# Fitting a minibinder to Glutaredoxin 2

The site on Glutaredoxin 2 from Caballeronia glebae posed a mixed chemical problem. Aromatic and aliphatic side chains lay among acids, arginines and exposed loop backbone, so the 92-residue minibinder had to cover nonpolar surface while accommodating polar groups. All structures and effects described here were computed, and none was measured.

Target sequence: MTSVSGAPFVLYGRAWCHLCGDMRAELEPIAARHGLGVEWIDIDEDPLLEARYDERVPVLTLDGVELCQYRLDARAVHAALGARRP

Starting binder: SILLRLERELQELIRQIEAAVGSTDAALFKELSDELQILIQKMLRVATNPTIRSIIKERRREVSPAISFEALRDIGREVLIQFQKEIRLQLQ

The two are predicted to dock like this:
């Protein structure tokens, strides 16, 4: 299961991570404009996720496909949204 | 190599932070602190020695909006020292 809420965007992050909070804040208006949900996953709540993502967060996926790490890549996000089509 | 490239990037970032010591520019601080956070994460992806990784992870936690340019510089310098040890172990 890549998402429990069915949200197309999944953002892996952690509570103390400023980069993670920044990416979330930048993504939310873009996702809202396209009518898409964003699921926030705190990797520190699951040892397997922590082991996989510790050095990688923040990581953003859309429909299970990784789009960017560390900083929001607006070009990658918009390209993925364009390809997503109904 | 990726190790030598990351070392060079951190040396340059430390020079930029040092040049900013004494500044009151909050946007500049955020830019430099974000860059250090990213570089630390990239270094941790390639570092394998558990002691070196542990020290770098402790420094990673200390990077925050509440510290000074001087503290940011000092964190960068300690991470550089530890990563240079990692380079010696991997590339001998």
């Amino acid at each position: 299961m890549t998402s429990v809420s069915g949200a197309p965007f999944v953002l892996y992050g952690r509570a103390w991570c400023h980069l993670c909070g920044d990416m979330r804040a930048e993504l939310e208006p873009i996702a809202a404009r396209h009518g898409l949900g964003v699921e926030w996953i705190d990797i520190d709540e699951d040892p397997l996720l922590e082991a996989r993502y510790d050095e990688r967060v923040p990581v953003l996926t859309l429909d299970g496909v990784e789009l960017c790490q560390y900083r929001l890549d607006a070009r990658a996000v918009h390209a993925a949204l364009g390809a997503r089509r109904p | 190599s990726i190790l030598l490239r990351l070392e060079r990037e951190l040396q340059e970032l430390i020079r930029q932070i040092e040049a900013a010591v004494g500044s009151t520019d909050a946007a500049l601080f955020k830019e430099l602190s974000d860059e250090l956070q990213i570089l630390i994460q990239k270094m941790l992806r390639v570092a394998t020695n558990p002691t070196i990784r542990s020290i770098i992870k402790e420094r990673r936690r200390e990077v925050s909006p509440a510290i000074s340019f001087e503290a940011l510089r000092d964190i960068g310098r300690e991470v550089l020292i530890q990563f240079q040890k990692e380079i010696r172990l991997q590339l001998q």

The binder faced the target mainly through helices 2 and 3. Each variant was made from, and compared with, the working design, meaning the best sequence up to that point.

## D34→M + Q37→M

Both helix 2 residues rested against target L19, and D34 also lay near the like-charged target D22. The predicted effect was strongly negative. M34 touched target L19 and R71, M37 only grazed the surface, and binder R60 lost its hydrogen bond to the target D54 backbone. Any relief of charge repulsion apparently failed to offset these losses.

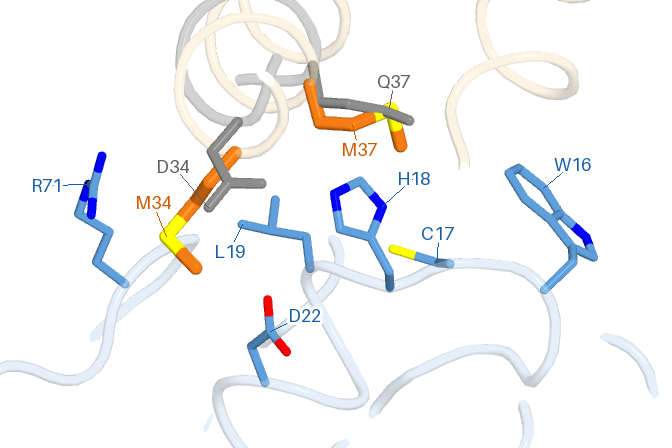
D34→M + Q37→M near target L19, D22 and R71, with old side chains gray, new ones orange and target residues blue. Throughout, dashed lines are the polar contacts of just the one model drawn; some don't hold up in repeat predictions, and the text doesn't count them.

## D34→W + Q41→L

D34 bordered target L19, while Q41, further along helix 2, hydrogen-bonded to the backbone of target D54 and V57. Predicted affinity was much lower, and no reliable binding pose emerged. Leucine cannot make the amide's hydrogen bonds, although the bulky tryptophan may also have contributed.

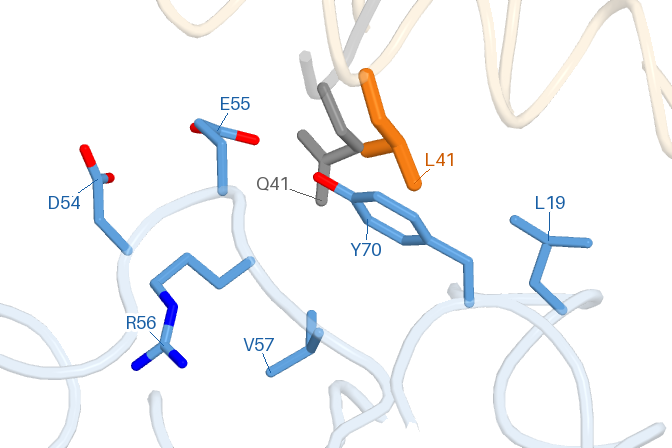
Q41→L beside target D54, E55, V57 and Y70.

## E35→Q + K42→F

On helix 2, E35 formed a salt bridge with target R71 and K42 lay against target Y70. The pair was predicted to be highly deleterious. The binder could not be placed with confidence, leaving the removal of the acidic partner for target R71 as only one possible cause.

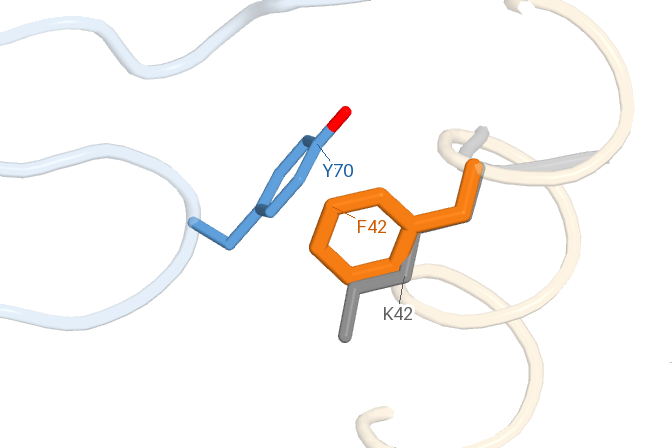
K42→F near target Y70, superimposed on the working design's pose.

## D34→E + I38→V

D34 sat by target L19 and D22, and I38, a helical turn away, touched target L19, Y70 and R71. The modelled interaction got far weaker, with no dependable pose. Both substitutions were conservative, but valine may have underfilled the nonpolar contact, or the longer acid may have approached target D22 too closely.

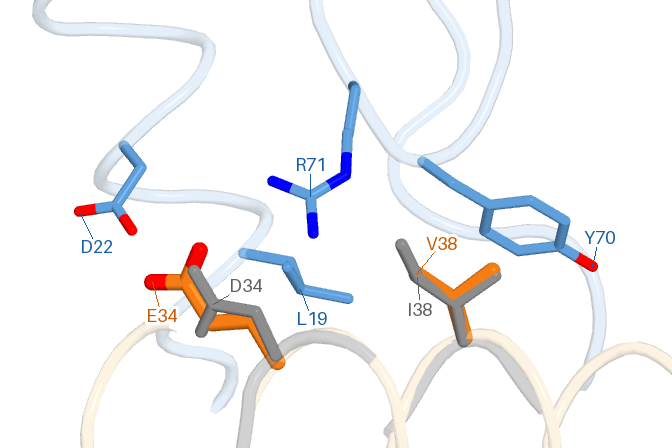
D34→E + I38→V overlaid on the working design's pose, with target L19, D22, Y70 and R71.

## R45→K + R60→L

R45 on helix 2 hydrogen-bonded to target Q69 and Y70. R60 on helix 3 touched target W16 and held target D54 through a salt bridge and a backbone hydrogen bond. The substitutions were predicted to weaken binding greatly. K45 touched target E55 and R56, and L60 still met target W16, but those polar links disappeared, as did the bond from binder Q41 to target D54. Packing alone seemed a poor replacement.

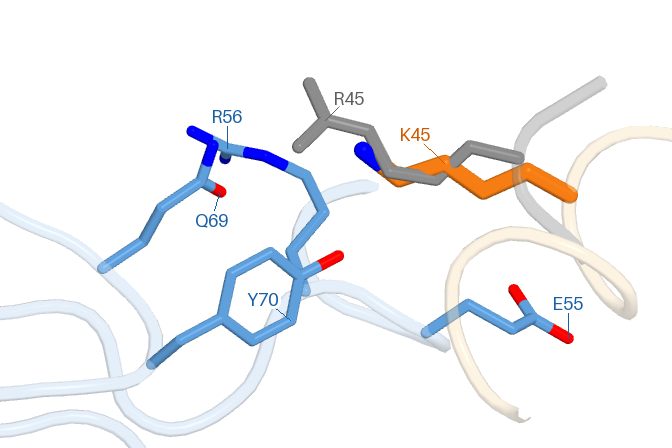
R45→K among target E55, R56, Q69 and Y70.

## R53→N + R61→W

On helix 3, R53 paired with target E55 and R61 leaned on target W16. Predicted affinity fell sharply, and the bound arrangement was uncertain. Removing positive charge near the acidic target D54 and E55 was a plausible cause.

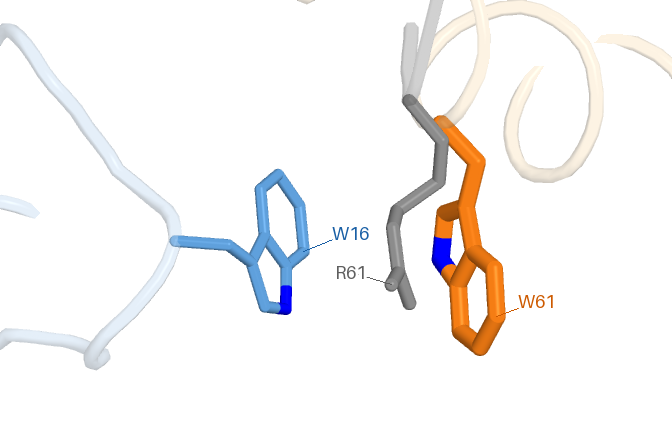
R61→W beside target W16, laid onto the working design's pose.

## R45→Y + R60→L

These arginines supplied hydrogen bonds, R45 to target Q69 and Y70 and R60 to target D54. The predicted effect was strongly negative, and no trustworthy pose was found. Both variants containing L60 had now fared badly, but each also altered position 45, so the cost could not be assigned.

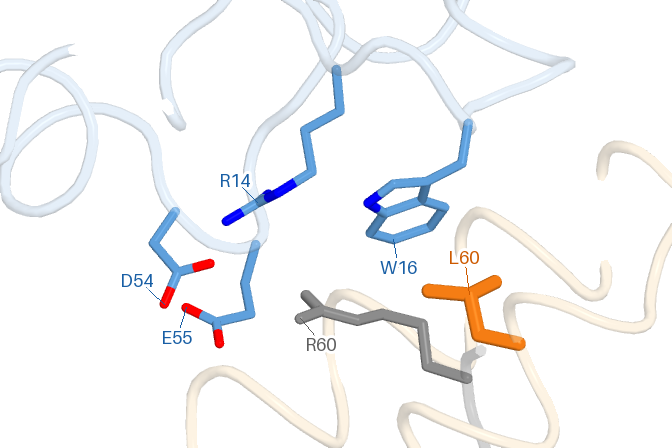
R60→L near target R14, W16, D54 and E55.

## L44→F + P65→A

L44 on helix 2 contacted target E55, and the loop residue P65 contacted target H18. The modelled interaction became much weaker. F44 kept its contact, whereas A65 had no stable partner. Binder E31 gained a salt bridge to target R71, but hydrogen bonds from Q41 to target D54 and from R45 to target Q69 and Y70 were lost. The larger ring may have disturbed its polar neighbours.

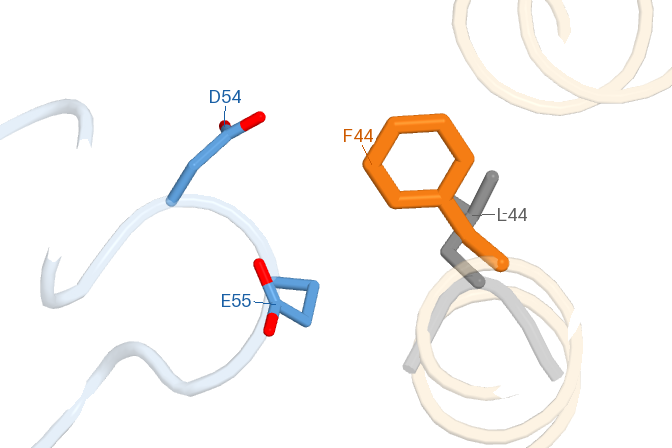
L44→F next to target D54 and E55.

## R45→F + R61→F

R45 bonded to target Q69 and Y70, while R61 rested on target W16. This variant was predicted to be severely deleterious. F45 met target R56 and F61 found no lasting contact. Despite new contacts elsewhere with target H18 and the E55 backbone, binder R53 and K57 lost their salt bridges and Q41 its bond to target D54, suggesting a shift to a poorer fit.

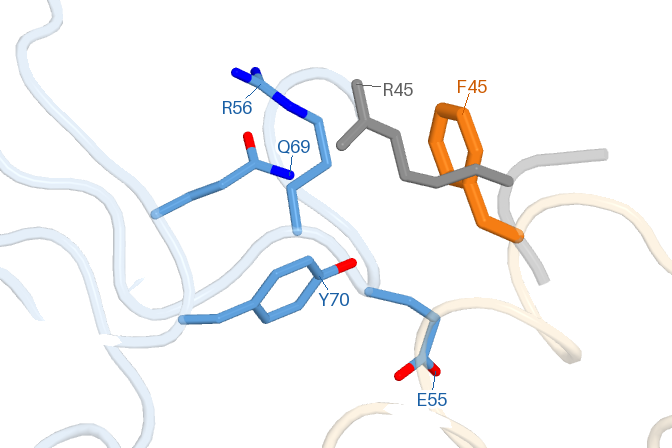
R45→F with target E55, R56, Q69 and Y70.

## L44→I + R45→H

Both binder residues touched target E55, with R45 also reaching target Q69 and Y70. Predicted affinity was far lower. No pose was reliable enough to interpret, though histidine's shorter reach and isoleucine's lower helix propensity could each have mattered.

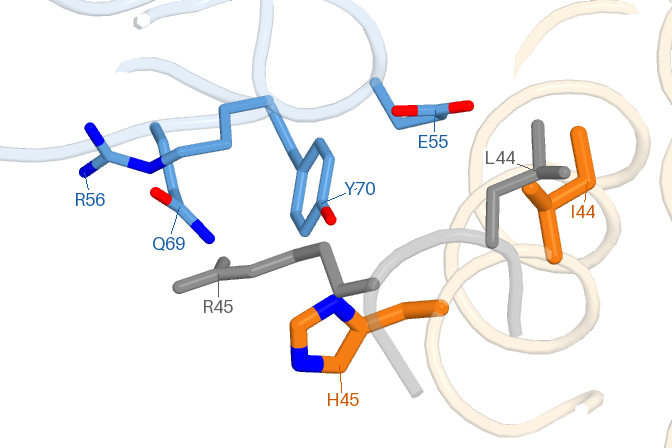
L44→I + R45→H facing target E55, R56, Q69 and Y70.

## Q37→Y + R53→Y

Q37 touched target L19, and R53 made a salt bridge with target E55. The pair was predicted to weaken binding. Y37 spread across target W16, C17, H18 and L19, but Y53 only brushed the target acids, and binder L44 and P65 lost their contacts. Those losses may have masked a useful gain at position 37.

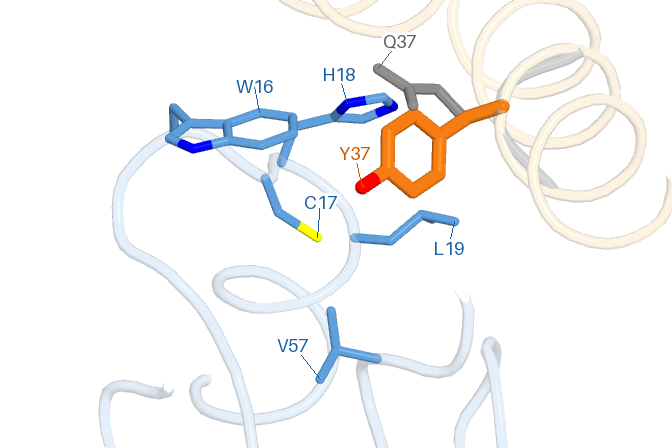
Q37→Y near target W16, C17, H18 and L19.

## Q11→E + Q37→F

Q11 on helix 1 had no persistent target contact, while Q37 lay against target L19. The predicted effect was positive, and this variant became the working design. F37 covered target W16, C17 and L19, whereas E11 stayed out of contact. Burial of this nonpolar patch by the ring was the likelier explanation, although neither substitution was tested alone.

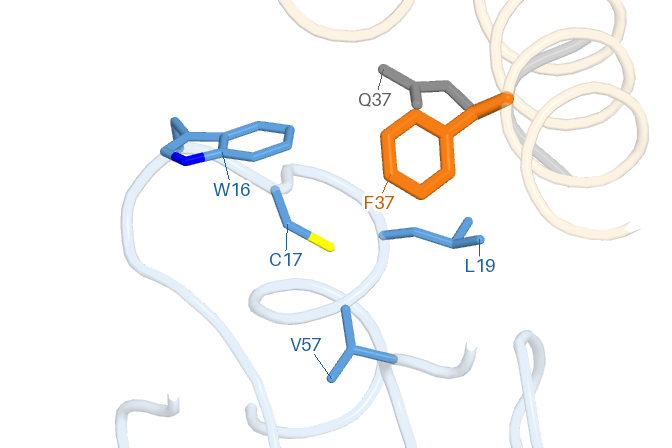
Q37→F near target W16, C17, L19 and V57.

## E35→R + L44→A

In the new working design, E35 only grazed target R71, and L44 rested on target E55. The modelled interaction got much weaker. R35 and A44 scarcely reached those partners, and binder Q41 lost its bond to the target D54 backbone. Alanine may have removed support near Q41, and a positive charge near target R71 could have added repulsion.

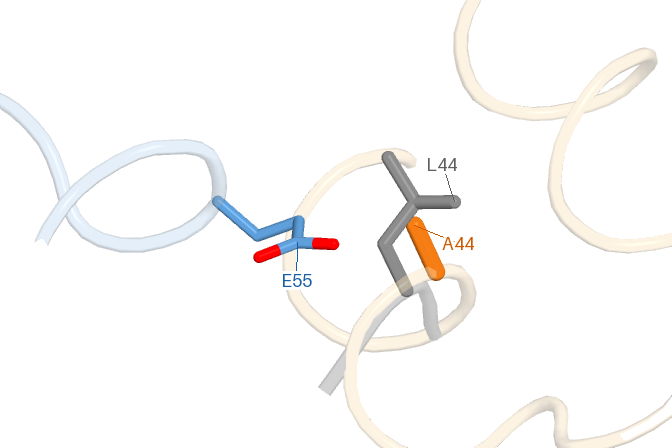
L44→A opposite target E55.

## R45→Q + P65→L

R45 bonded to target Q69 and Y70 but sat near the like-charged target R56, and P65 touched target H18. The substitutions were predicted to be roughly neutral and were not carried forward. Q45 hydrogen-bonded to target Y70 and the E55 backbone, while L65 made no steady contact. Hydrogen bonding therefore seemed more important than positive charge at position 45.

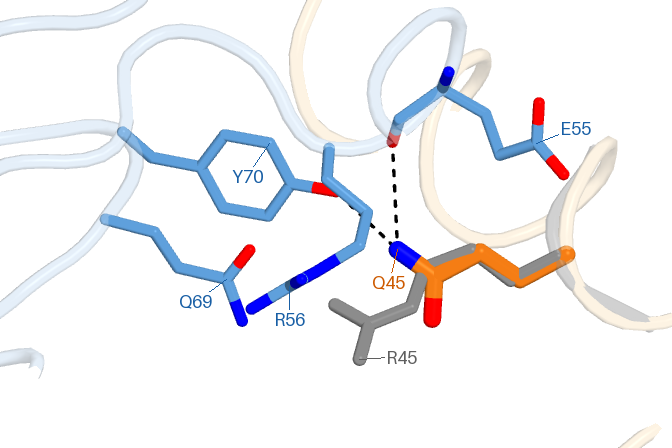
R45→Q among target E55, R56, Q69 and Y70.

## D34→G + R45→E

D34 contacted target L19, and R45 donated hydrogen bonds to target Q69 and Y70. Predicted affinity was lower. G34 hardly met the target, and E45 retained only its packing against target E55. Lost hydrogen bonds, adjacent acids and glycine's tendency to loosen helices were all possible reasons.

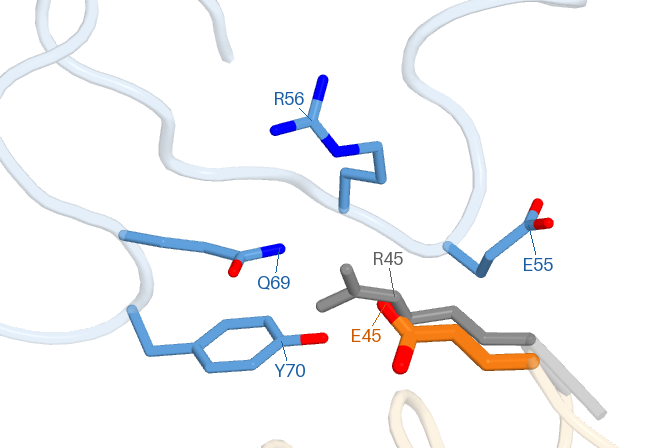
R45→E beside target E55, R56, Q69 and Y70.

## S33→K + M43→A

Neither helix 2 residue had a stable target contact. Together the substitutions were predicted to strengthen binding, and both entered the working design. K33 lay against target H18, while A43 remained out of contact. Target H18 lost binder P65 but gained packing from F37 and a hydrogen bond from D34, and binder S64 bonded to the target W16 backbone. A closer fit around the histidine probably helped, though an indirect contribution from A43 could not be excluded.

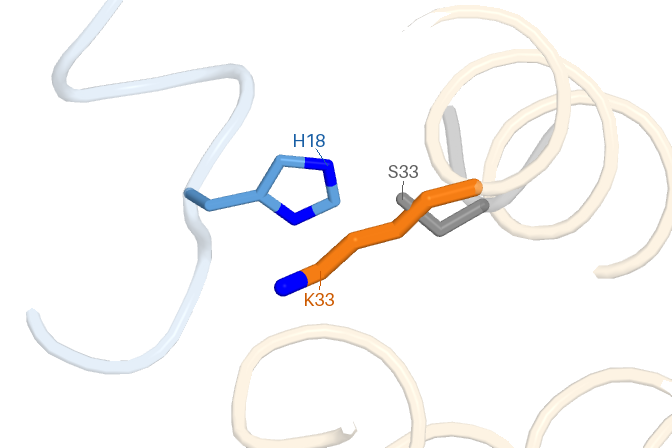
S33→K next to target H18.

## K33→V + R60→I

K33 touched target H18, and R60 engaged target W16 and D54. The pair was predicted to be strongly deleterious. V33 only skimmed the histidine, and I60 kept the tryptophan contact without the links to target D54. Some contacts formed elsewhere, but binder Q41, R45 and S64 lost hydrogen bonds to target D54, Q69 and W16, respectively. As with leucine earlier, a nonpolar residue at position 60 appeared unable to sustain the polar network.

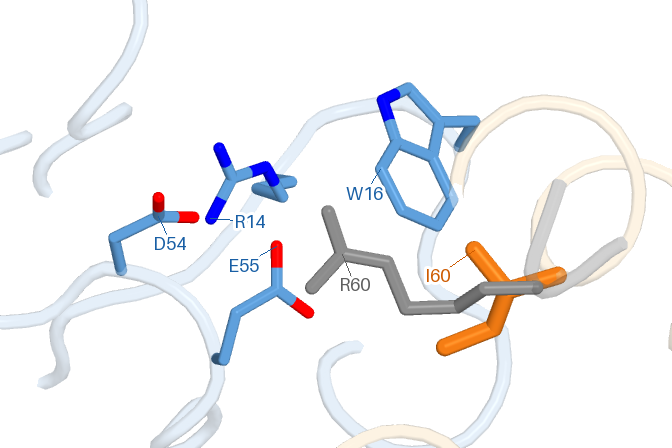
R60→I near target R14, W16, D54 and E55.

## F37→R + K42→W

F37 covered target W16 through L19, and K42 lay against target Y70. Predicted affinity dropped steeply, and the binder's placement was unresolved. Burying a charge on the nonpolar patch was a plausible penalty, as was crowding by the new tryptophan.

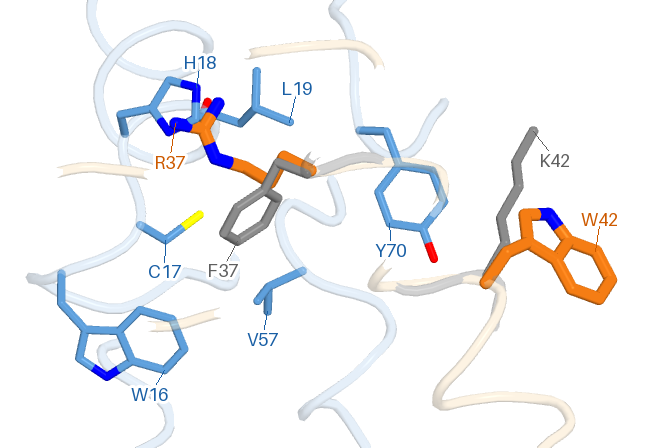
F37→R + K42→W superimposed on the working design's pose, with target W16, C17, H18, L19 and Y70.

## The resulting design

The best design carried Q11→E + S33→K + Q37→F + M43→A. Its predicted affinity was much higher than that of the starting binder, and its interface was modelled with confidence.

Final binder: SILLRLERELEELIRQIEAAVGSTDAALFKELKDELFILIQKALRVATNPTIRSIIKERRREVSPAISFEALRDIGREVLIQFQKEIRLQLQ

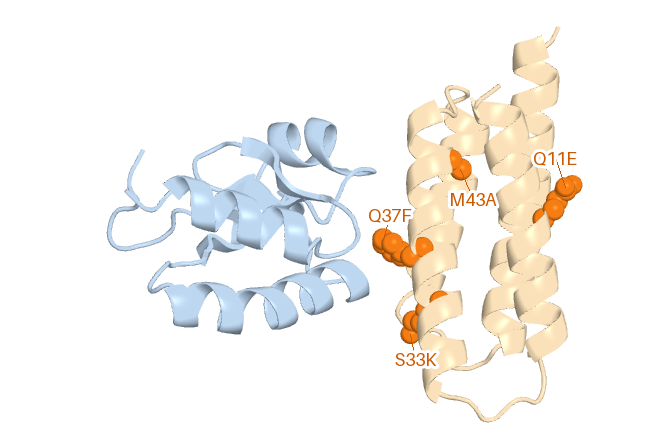
The whole final complex, with the target pale blue, the binder pale orange and the substituted side chains as orange spheres.

## What the predictions favored

Because substitutions came in pairs, preferences at single positions remained inferences. Over target W16 to L19, the predictions favored phenylalanine at binder position 37, with I38 spanning target L19 and Y70. Binder K33, D34 and S64 surrounded target H18, while the long side chains of K42 and R61 lay against target Y70 and W16.

The polar side favored an amide at binder position 41 for the target D54 and V57 backbone, and arginine at 60 for both target D54 and W16. Position 45 suited a hydrogen-bond donor that reached target Y70, either arginine or glutamine. Salt bridges from binder K30, D34 and K57 to target D22, R71 and D54, respectively, completed the interface.

The predictions argued against nonpolar replacements at binder positions 41, 45 and 60, arginine at 37, large aromatics at 42 and 61, and replacing D34 or L44. Added nonpolar contact was favored when the polar network survived, and every variant seen to lose the bond from binder Q41 to target D54 had much lower predicted affinity.